Nanobody substitutions against a STAS/SEC14 domain-containing protein

The target was a STAS/SEC14 domain-containing protein from Aquabacterium sp.

Target sequence: MPYTMAFDQEGSYLTVIHTGLVTLDELERGRIEATQRLQDANCLRMMVNLLGKQQELSAFDLYRFNVGNAAALPPLLRVAVLHRPEHRREADYMAELAQRSGINLNVFTQHDLAIEWLLSGQRLSDLPLA

Starting nanobody: QVQLQESGGGLVQPGGSLRLSCAASGLTFSNFWMSWYRQAPGKERELVATTLSNSPITQYADSVKGRFTISRDNAKNTVSLQMNSLKPEDTAVYYCNLRLVSWDDIDLYWGQGTQVTVSS

Computed backbone of the complex, before any changes:
């Protein structure tokens, strides 16, 4: 099992933890399971913990992952991604792609800031003002 | 080219009801999210309700659960928002949004908005 997932004690958000060599296929499989659990629990908050991920994905794989996210992730879902500081390029690109697609996703290096953001808002991702 | 047209806004007393409608034209893809957003004066735009084109999935912001119902007519490419038990806090411009996903691209489309005013 290349990833694990569990709700926090209060059931306020789902945490998905990826470790090791994380592939696009693993991320896509994790998304399918996570969205089912979120729907079953009627939960709109998810933490994706990537601190244990060894290598960055390619820009091409990140783009393809974002297209799948746009198809599968409901617009109301808030997603906090926790990443290593050395993976900042990947994280910034992931956030940029999500913003352009209307996905409410933010990236963090500090767990407490990620949780604060995840629990603080009813606010949607910032939408481009045309 | 996809275009969205909202209708059904207006002035209503607290406790009243309105039904918003959004008709999409130029749509040829089958995998999309249709959503209602709203923006009150001085506030950020917020998602109110959303539905997926080929699934029974619907989701609502906590502030409207039990009062608002999103529905769709896929044959007419129309999404509606039934708004019951309206409150002054529901006063906003309501926007229809479509997130269209193809194999290699994501497009967002917005309507022009329809005003809803709930006033005692």
């Amino acid at each position: 099992m290349p990833y694990t997932m569990a709700f926090d004690q209060e059931g306020s958000y789902l945490t998905v933890i990826h470790t090791g060599l994380v592939t696009l296929d693993e991320l896509e499989r994790g998304r399918i399971e996570a969205t089912q659990r979120l729907q079953d629990a009627n939960c709109l908050r998810m933490m994706v913990n990537l601190l244990g991920k060894q290598q960055e994905l390619s820009a091409f794989d990140l783009y393809r992952f974002n297209v799948g996210n746009a198809a599968a992730l409901p617009p109301l879902l808030r997603v906090a991604v926790l990443h290593r500081p050395e993976h900042r390029r990947e994280a910034d690109y992931m956030a940029e792609l999500a913003q352009r697609s209307g996905i409410n996703l933010n990236v963090f290096t500090q767990h407490d800031l990620a949780i604060e953001w995840l629990l603080s808002g009813q606010r949607l991702s910032d939408l481009p003002l045309a | 080219q996809v275009q969205l047209q909202e209708s059904g806004g207006g002035l209503v007393q607290p406790g009243g009801s309105l039904r918003l409608s959004c008709a999409a034209s130029g749509l040829t893809f089958s995998n999309f999210w249709m959503s209602w957003y709203r923006q009150a004066p001085g506030k950020e735009r917020e998602l109110v309700a959303t539905t997926l084109s080929n699934s029974p999935i619907t989701q609502y912001a906590d502030s409207v659960k039990g009062r608002f119902t999103i529905s769709r007519d896929n044959a007419k490419n129309t999404v509606s928002l039934q708004m019951n038990s309206l409150k002054p806090e529901d006063t906003a411009v309501y926007y229809c949004n479509l997130r269209l996903v193809s194999w290699d691209d994501i497009d967002l489309y917005w309507g022009q908005g329809t005003q809803v005013t709930v006033s005692s």

All structures here were computed, so every effect on binding should be read as a prediction rather than a measurement.

1. The first variant carried V101N in the binder's CDR3, numbered sequentially along the chain. The valine had rested against target A70 and A71. This variant scored far below the starting nanobody, which remained the working design. It could not be placed reliably on the target, perhaps because a polar amide was a poor partner for the alanine methyl groups.

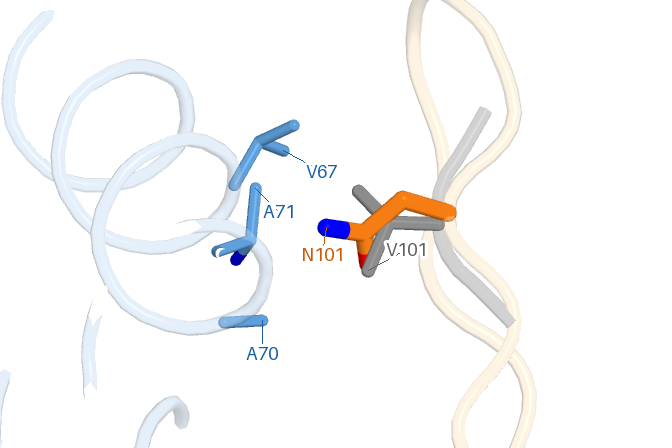
V101N beside target V67, A70 and A71, with the old side chain gray, the new one orange and target residues blue. These views use one predicted model apiece and draw its polar contacts as dashes; the text goes by what most predictions agree on, which may be fewer bonds.

2. I57T changed a CDR2 isoleucine that only grazed target Q39. The substitution was predicted to be harmless but no help, and was not kept. Threonine made no lasting contact, and binder W33 lost its hydrogen bond to the backbone of target A70, apparently at little cost.

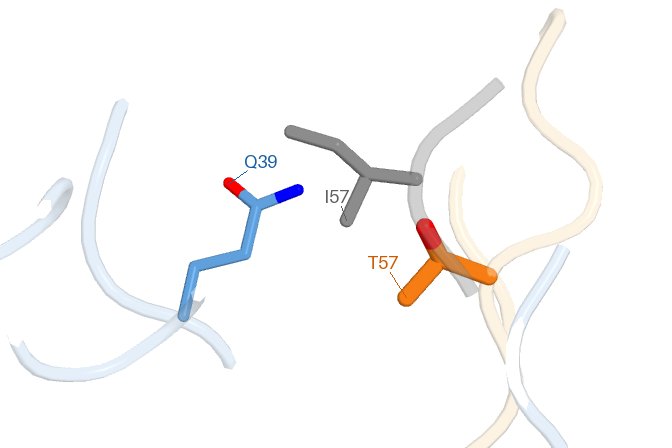
I57T shown with target Q39.

3. R99L replaced a CDR3 arginine that hydrogen-bonded to the target backbone at A70, L73, S101 and G102 and lay against A70 and P75. It was predicted to impair binding severely. No dependable complex emerged, probably because leucine's side chain cannot donate hydrogen bonds to backbone carbonyls as arginine's can.

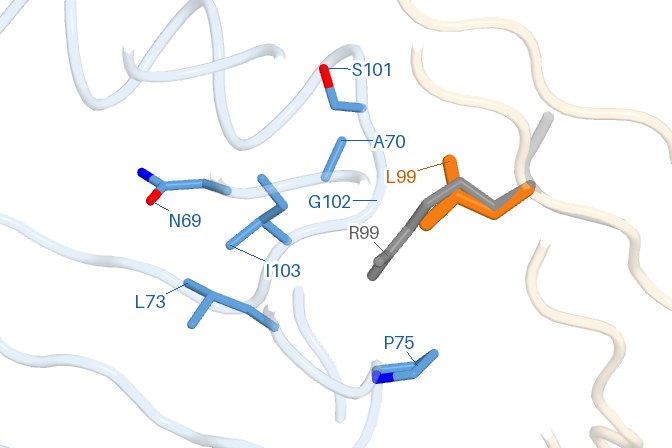
R99L overlaid on the working design's complex, with target N69, A70, L73, P75, S101, G102 and I103.

4. In CDR2, T50K altered a threonine that sat against target P75. The variant scored far below the working design and had no convincing bound arrangement. A long, charged lysine was likely hard to accommodate next to the nonpolar proline ring.

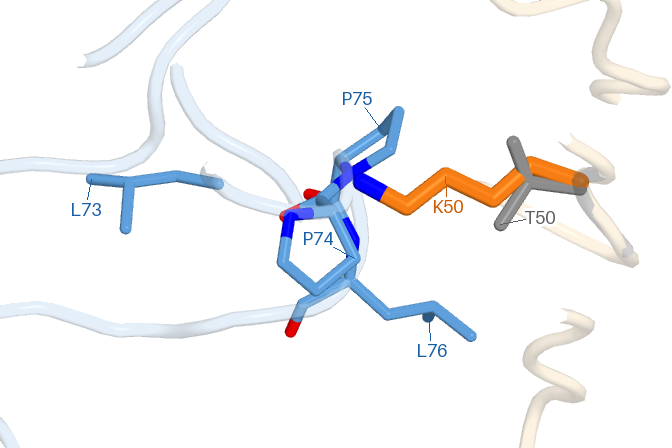
T50K overlaid on the working design's complex, with target L73, P74, P75 and L76.

5. R99W put tryptophan in place of the arginine that bridged the target backbone around A70 and G102. A much weaker binder was expected, and its position on the target was uncertain. Tryptophan can donate a hydrogen bond, but its rigid ring presumably could not copy the reach of arginine's branched guanidinium group.

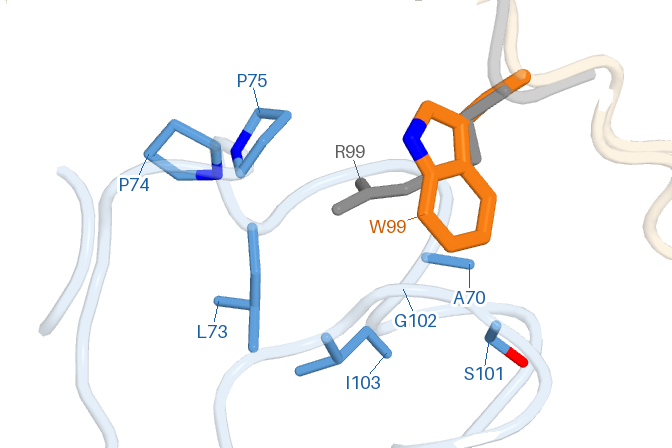
R99W overlaid on the working design's complex, with target A70, L73, P74, P75, S101, G102 and I103.

6. S102N changed a CDR3 serine in faint contact with target V67. It scored about level with the working design and was set aside. Asparagine found no consistent partner, and the bond from binder W33 to the target A70 backbone again disappeared, suggesting that neither contact mattered much.

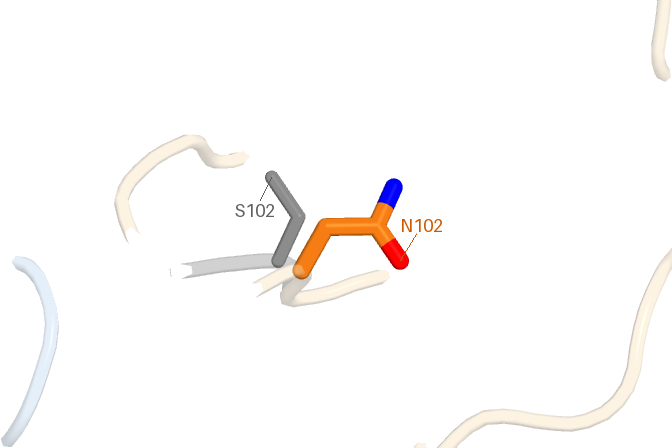
S102N, with no target residue near enough to draw.

7. I57V trimmed the CDR2 isoleucine that brushed target Q39. Predicted binding hardly moved, and the working design stood. Valine brushed Q39 just as lightly, as would fit a position on the rim of the interface.

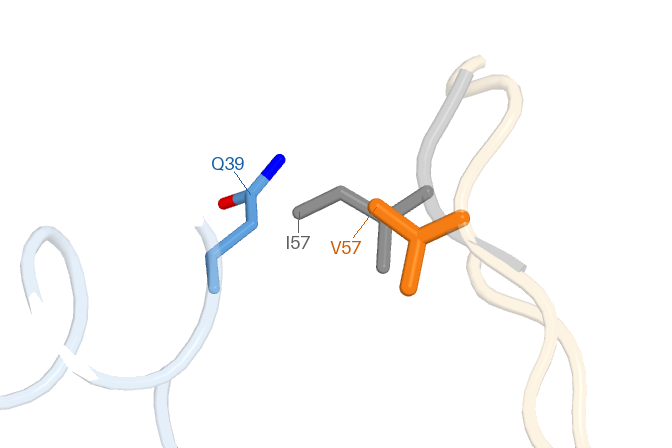
I57V shown with target Q39.

8. L52R exchanged a CDR2 leucine that only just reached target A71. The substitution was predicted to improve binding and entered the working design. Arginine hydrogen-bonded to the A71 backbone, while binder Q59 gained contact with target L44. The benefit plausibly came from turning a marginal nonpolar contact into a directed polar one.

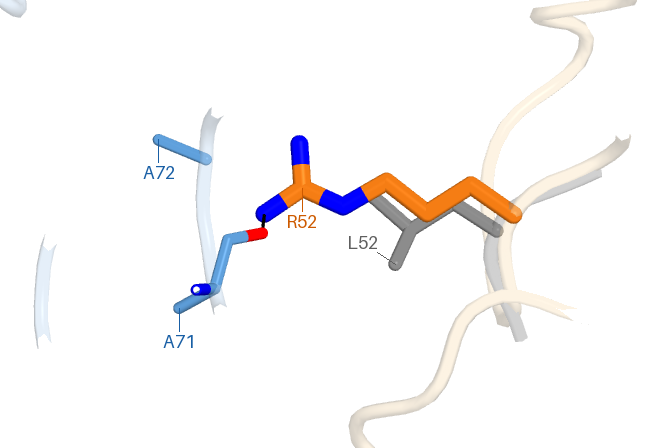
L52R shown with target A71 and A72.

9. On that background, R99V replaced the CDR3 arginine bonded to target A70, L73, S101 and G102. It was predicted to diminish binding sharply. The variant had no trustworthy placement, likely because valine was too short and nonpolar to supply those backbone bonds.

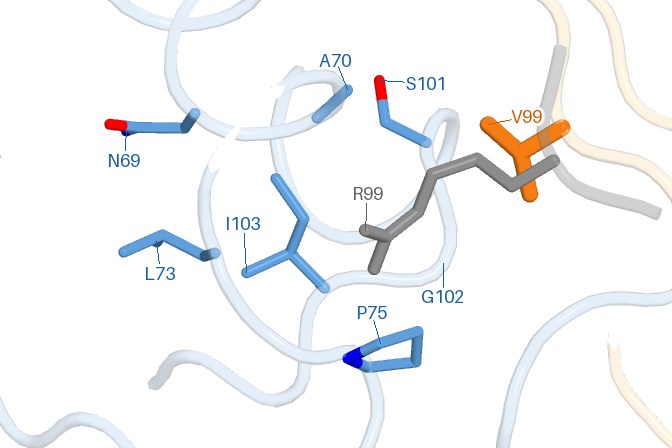
R99V amid target N69, A70, L73, P75, S101, G102 and I103.

10. D105E lengthened a CDR3 aspartate that skimmed target Y63 and V67. The variant scored on a par with the working design and was not adopted. Glutamate retained only a slight touch on Y63, and binder R99 lost its bond to the target S101 backbone, so that part of the arginine's network seemed dispensable.

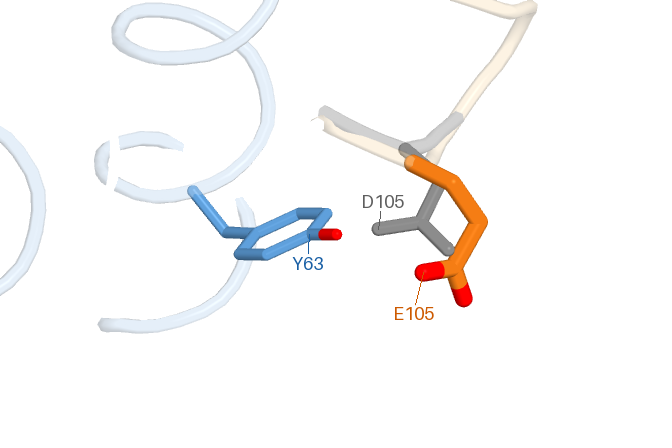
D105E shown with target Y63.

11. T50Y placed an aromatic ring where the CDR2 threonine had met target P75. This substitution was predicted to be harmful. Tyrosine contacted target P74, P75 and L76, and binder D105 gained a hydrogen bond to target Y63. However, binder I57, Q59 and R99 lost their contacts with target Q39, P74 and P75, respectively. As with lysine, the side chain was probably too large, here gaining contacts at its neighbors' expense.

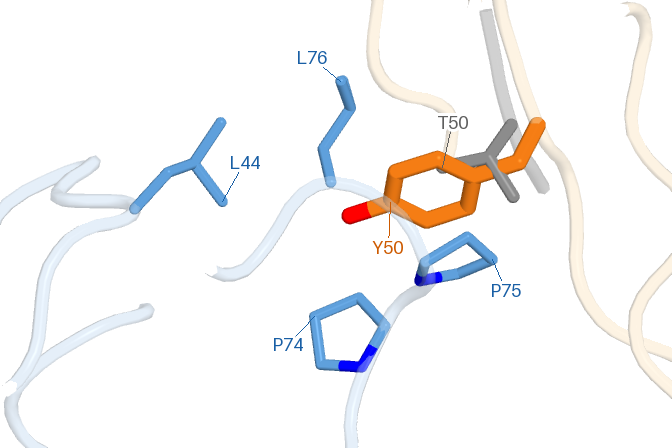
T50Y beside target L44, P74, P75 and L76.

12. I106V shortened a CDR3 isoleucine nestled against target N66, V67, A70 and S101. The variant was expected to be a stronger binder and became the working design, with L52R retained. Valine kept V67, A70 and S101 but no longer reached N66. Binder D105 gained a hydrogen bond to target Y63, and binder Q59 parted from target L44. The smaller residue may have let the loop settle more comfortably, although the contacts alone did not establish why.

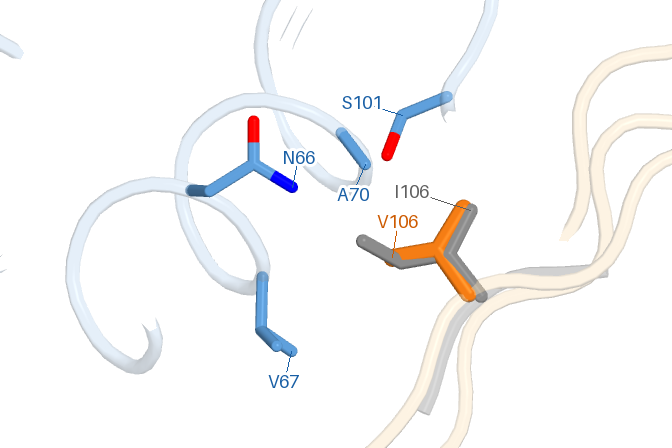
I106V beside target N66, V67, A70 and S101.

13. I57V was tried on the updated working design, where the isoleucine still lay just within reach of target Q39. Once more it was predicted to be neutral and was left out. Valine preserved the glancing contact, reinforcing the impression of a tolerant position.

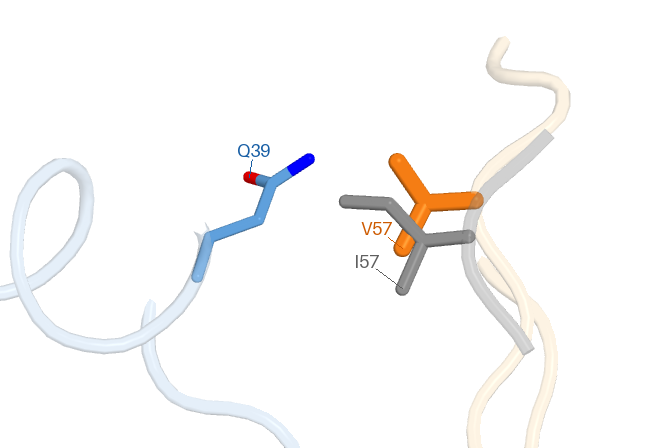
I57V shown with target Q39.

14. R99Y substituted tyrosine for the CDR3 arginine, which still held its backbone bonds and its contacts with target A70 and P75. The variant scored far below the working design and yielded no credible complex. Like leucine, tryptophan and valine, tyrosine apparently could not replace the guanidinium's spread of hydrogen-bond donors.

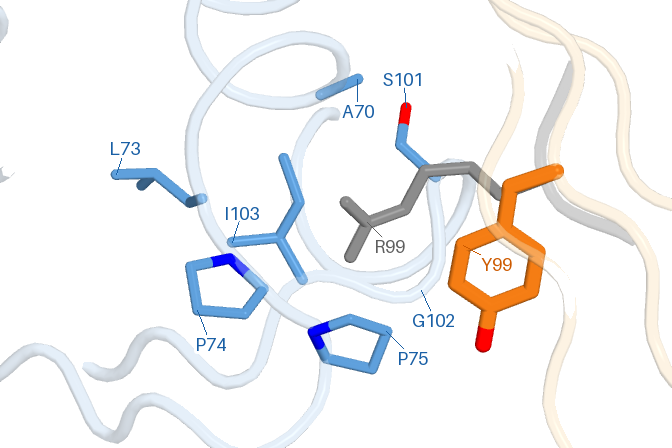
R99Y overlaid on the working design's complex, with target A70, L73, P74, P75, S101, G102 and I103.

15. S35R changed a CDR1 serine that lightly touched target P75. It was predicted to be very harmful, and no well-defined binding mode remained. There was probably too little room beside the proline for a large, charged side chain.

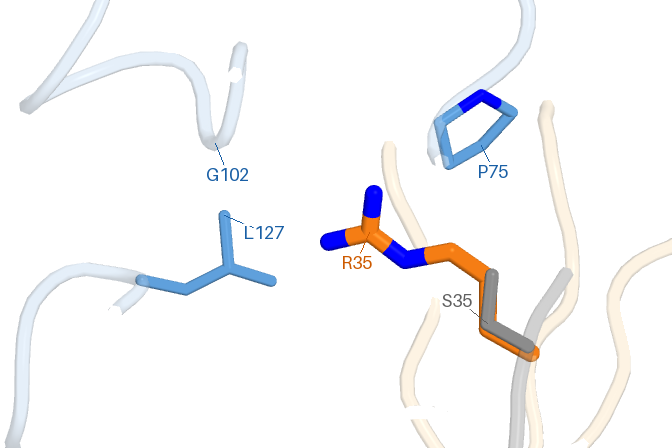
S35R beside target P75, G102 and L127.

16. D105E was revisited, with the aspartate now hydrogen-bonded to target Y63. Binding was predicted to stay about the same, so aspartate remained. Glutamate lost the bond and only grazed target Y63 and V67. That bond therefore seemed to contribute little, making it a doubtful explanation for the gain from I106V.

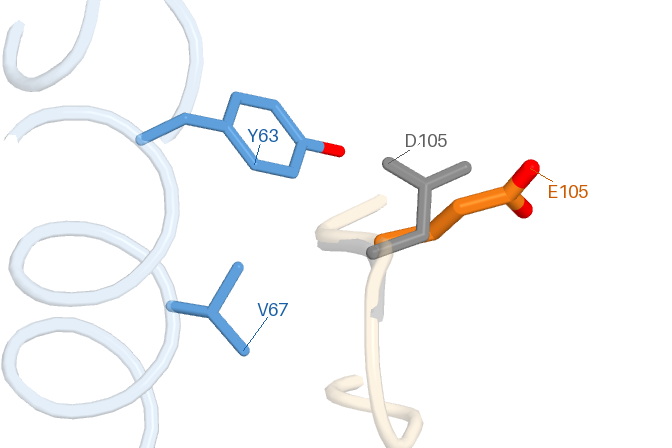
D105E shown with target Y63 and V67.

17. D107Q removed the charge from a CDR3 residue that had no persistent contact with the target. It scored about even with the working design and was not carried forward. Glutamine did not engage the target either, which likely explained the indifference.

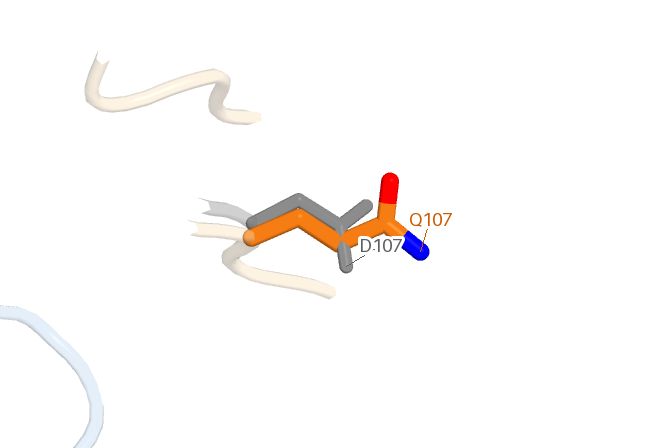
D107Q, with no target residue near enough to draw.

The best design overall was L52R/I106V. It scored far above the starting nanobody, and its interface was predicted with moderate confidence.

Final sequence: QVQLQESGGGLVQPGGSLRLSCAASGLTFSNFWMSWYRQAPGKERELVATTRSNSPITQYADSVKGRFTISRDNAKNTVSLQMNSLKPEDTAVYYCNLRLVSWDDVDLYWGQGTQVTVSS

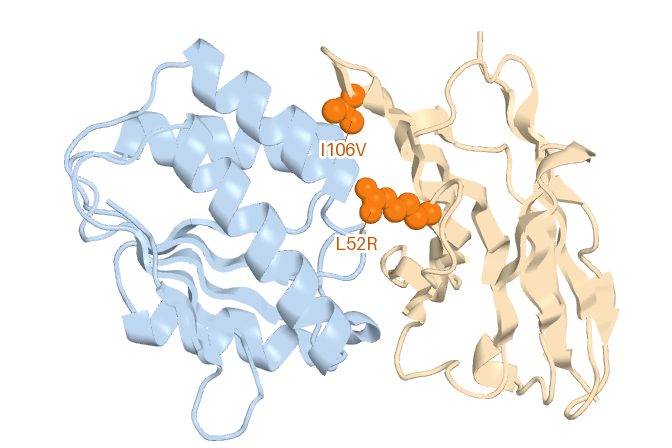
The whole final complex, with the target pale blue, the binder pale orange and the L52R/I106V side chains as orange spheres.

Against this target, the predictions favored a binder that offered hydrogen bonds to exposed backbone and surrounded them with closely fitting nonpolar contacts. Binder R99 was central, linking target A70 and L73 to S101 and G102, and none of its aliphatic or aromatic replacements was tolerated. Arginine was also favored at binder position 52, where it reached the backbone of target A71. Along the target helix bearing V67, A70 and A71, compact hydrophobic side chains were preferred: valine over asparagine at binder position 101, and valine over isoleucine at 106.

Binder W33, L47 and Q59 together covered the target loop from L73 to L76, with W33 also bonding to the A70 and A71 backbone. Binder L108 met target S101, and the backbone of binder D104 bonded to target Y63. These positions were never varied, so their preferences remained untested. Binder positions 57, 102, 105 and 107 accepted modest substitutions without predicted gain. The predictions argued chiefly against giving up R99, making position 101 polar, or putting large side chains at binder positions 35 and 50, where small serine and threonine suited the space beside target P75.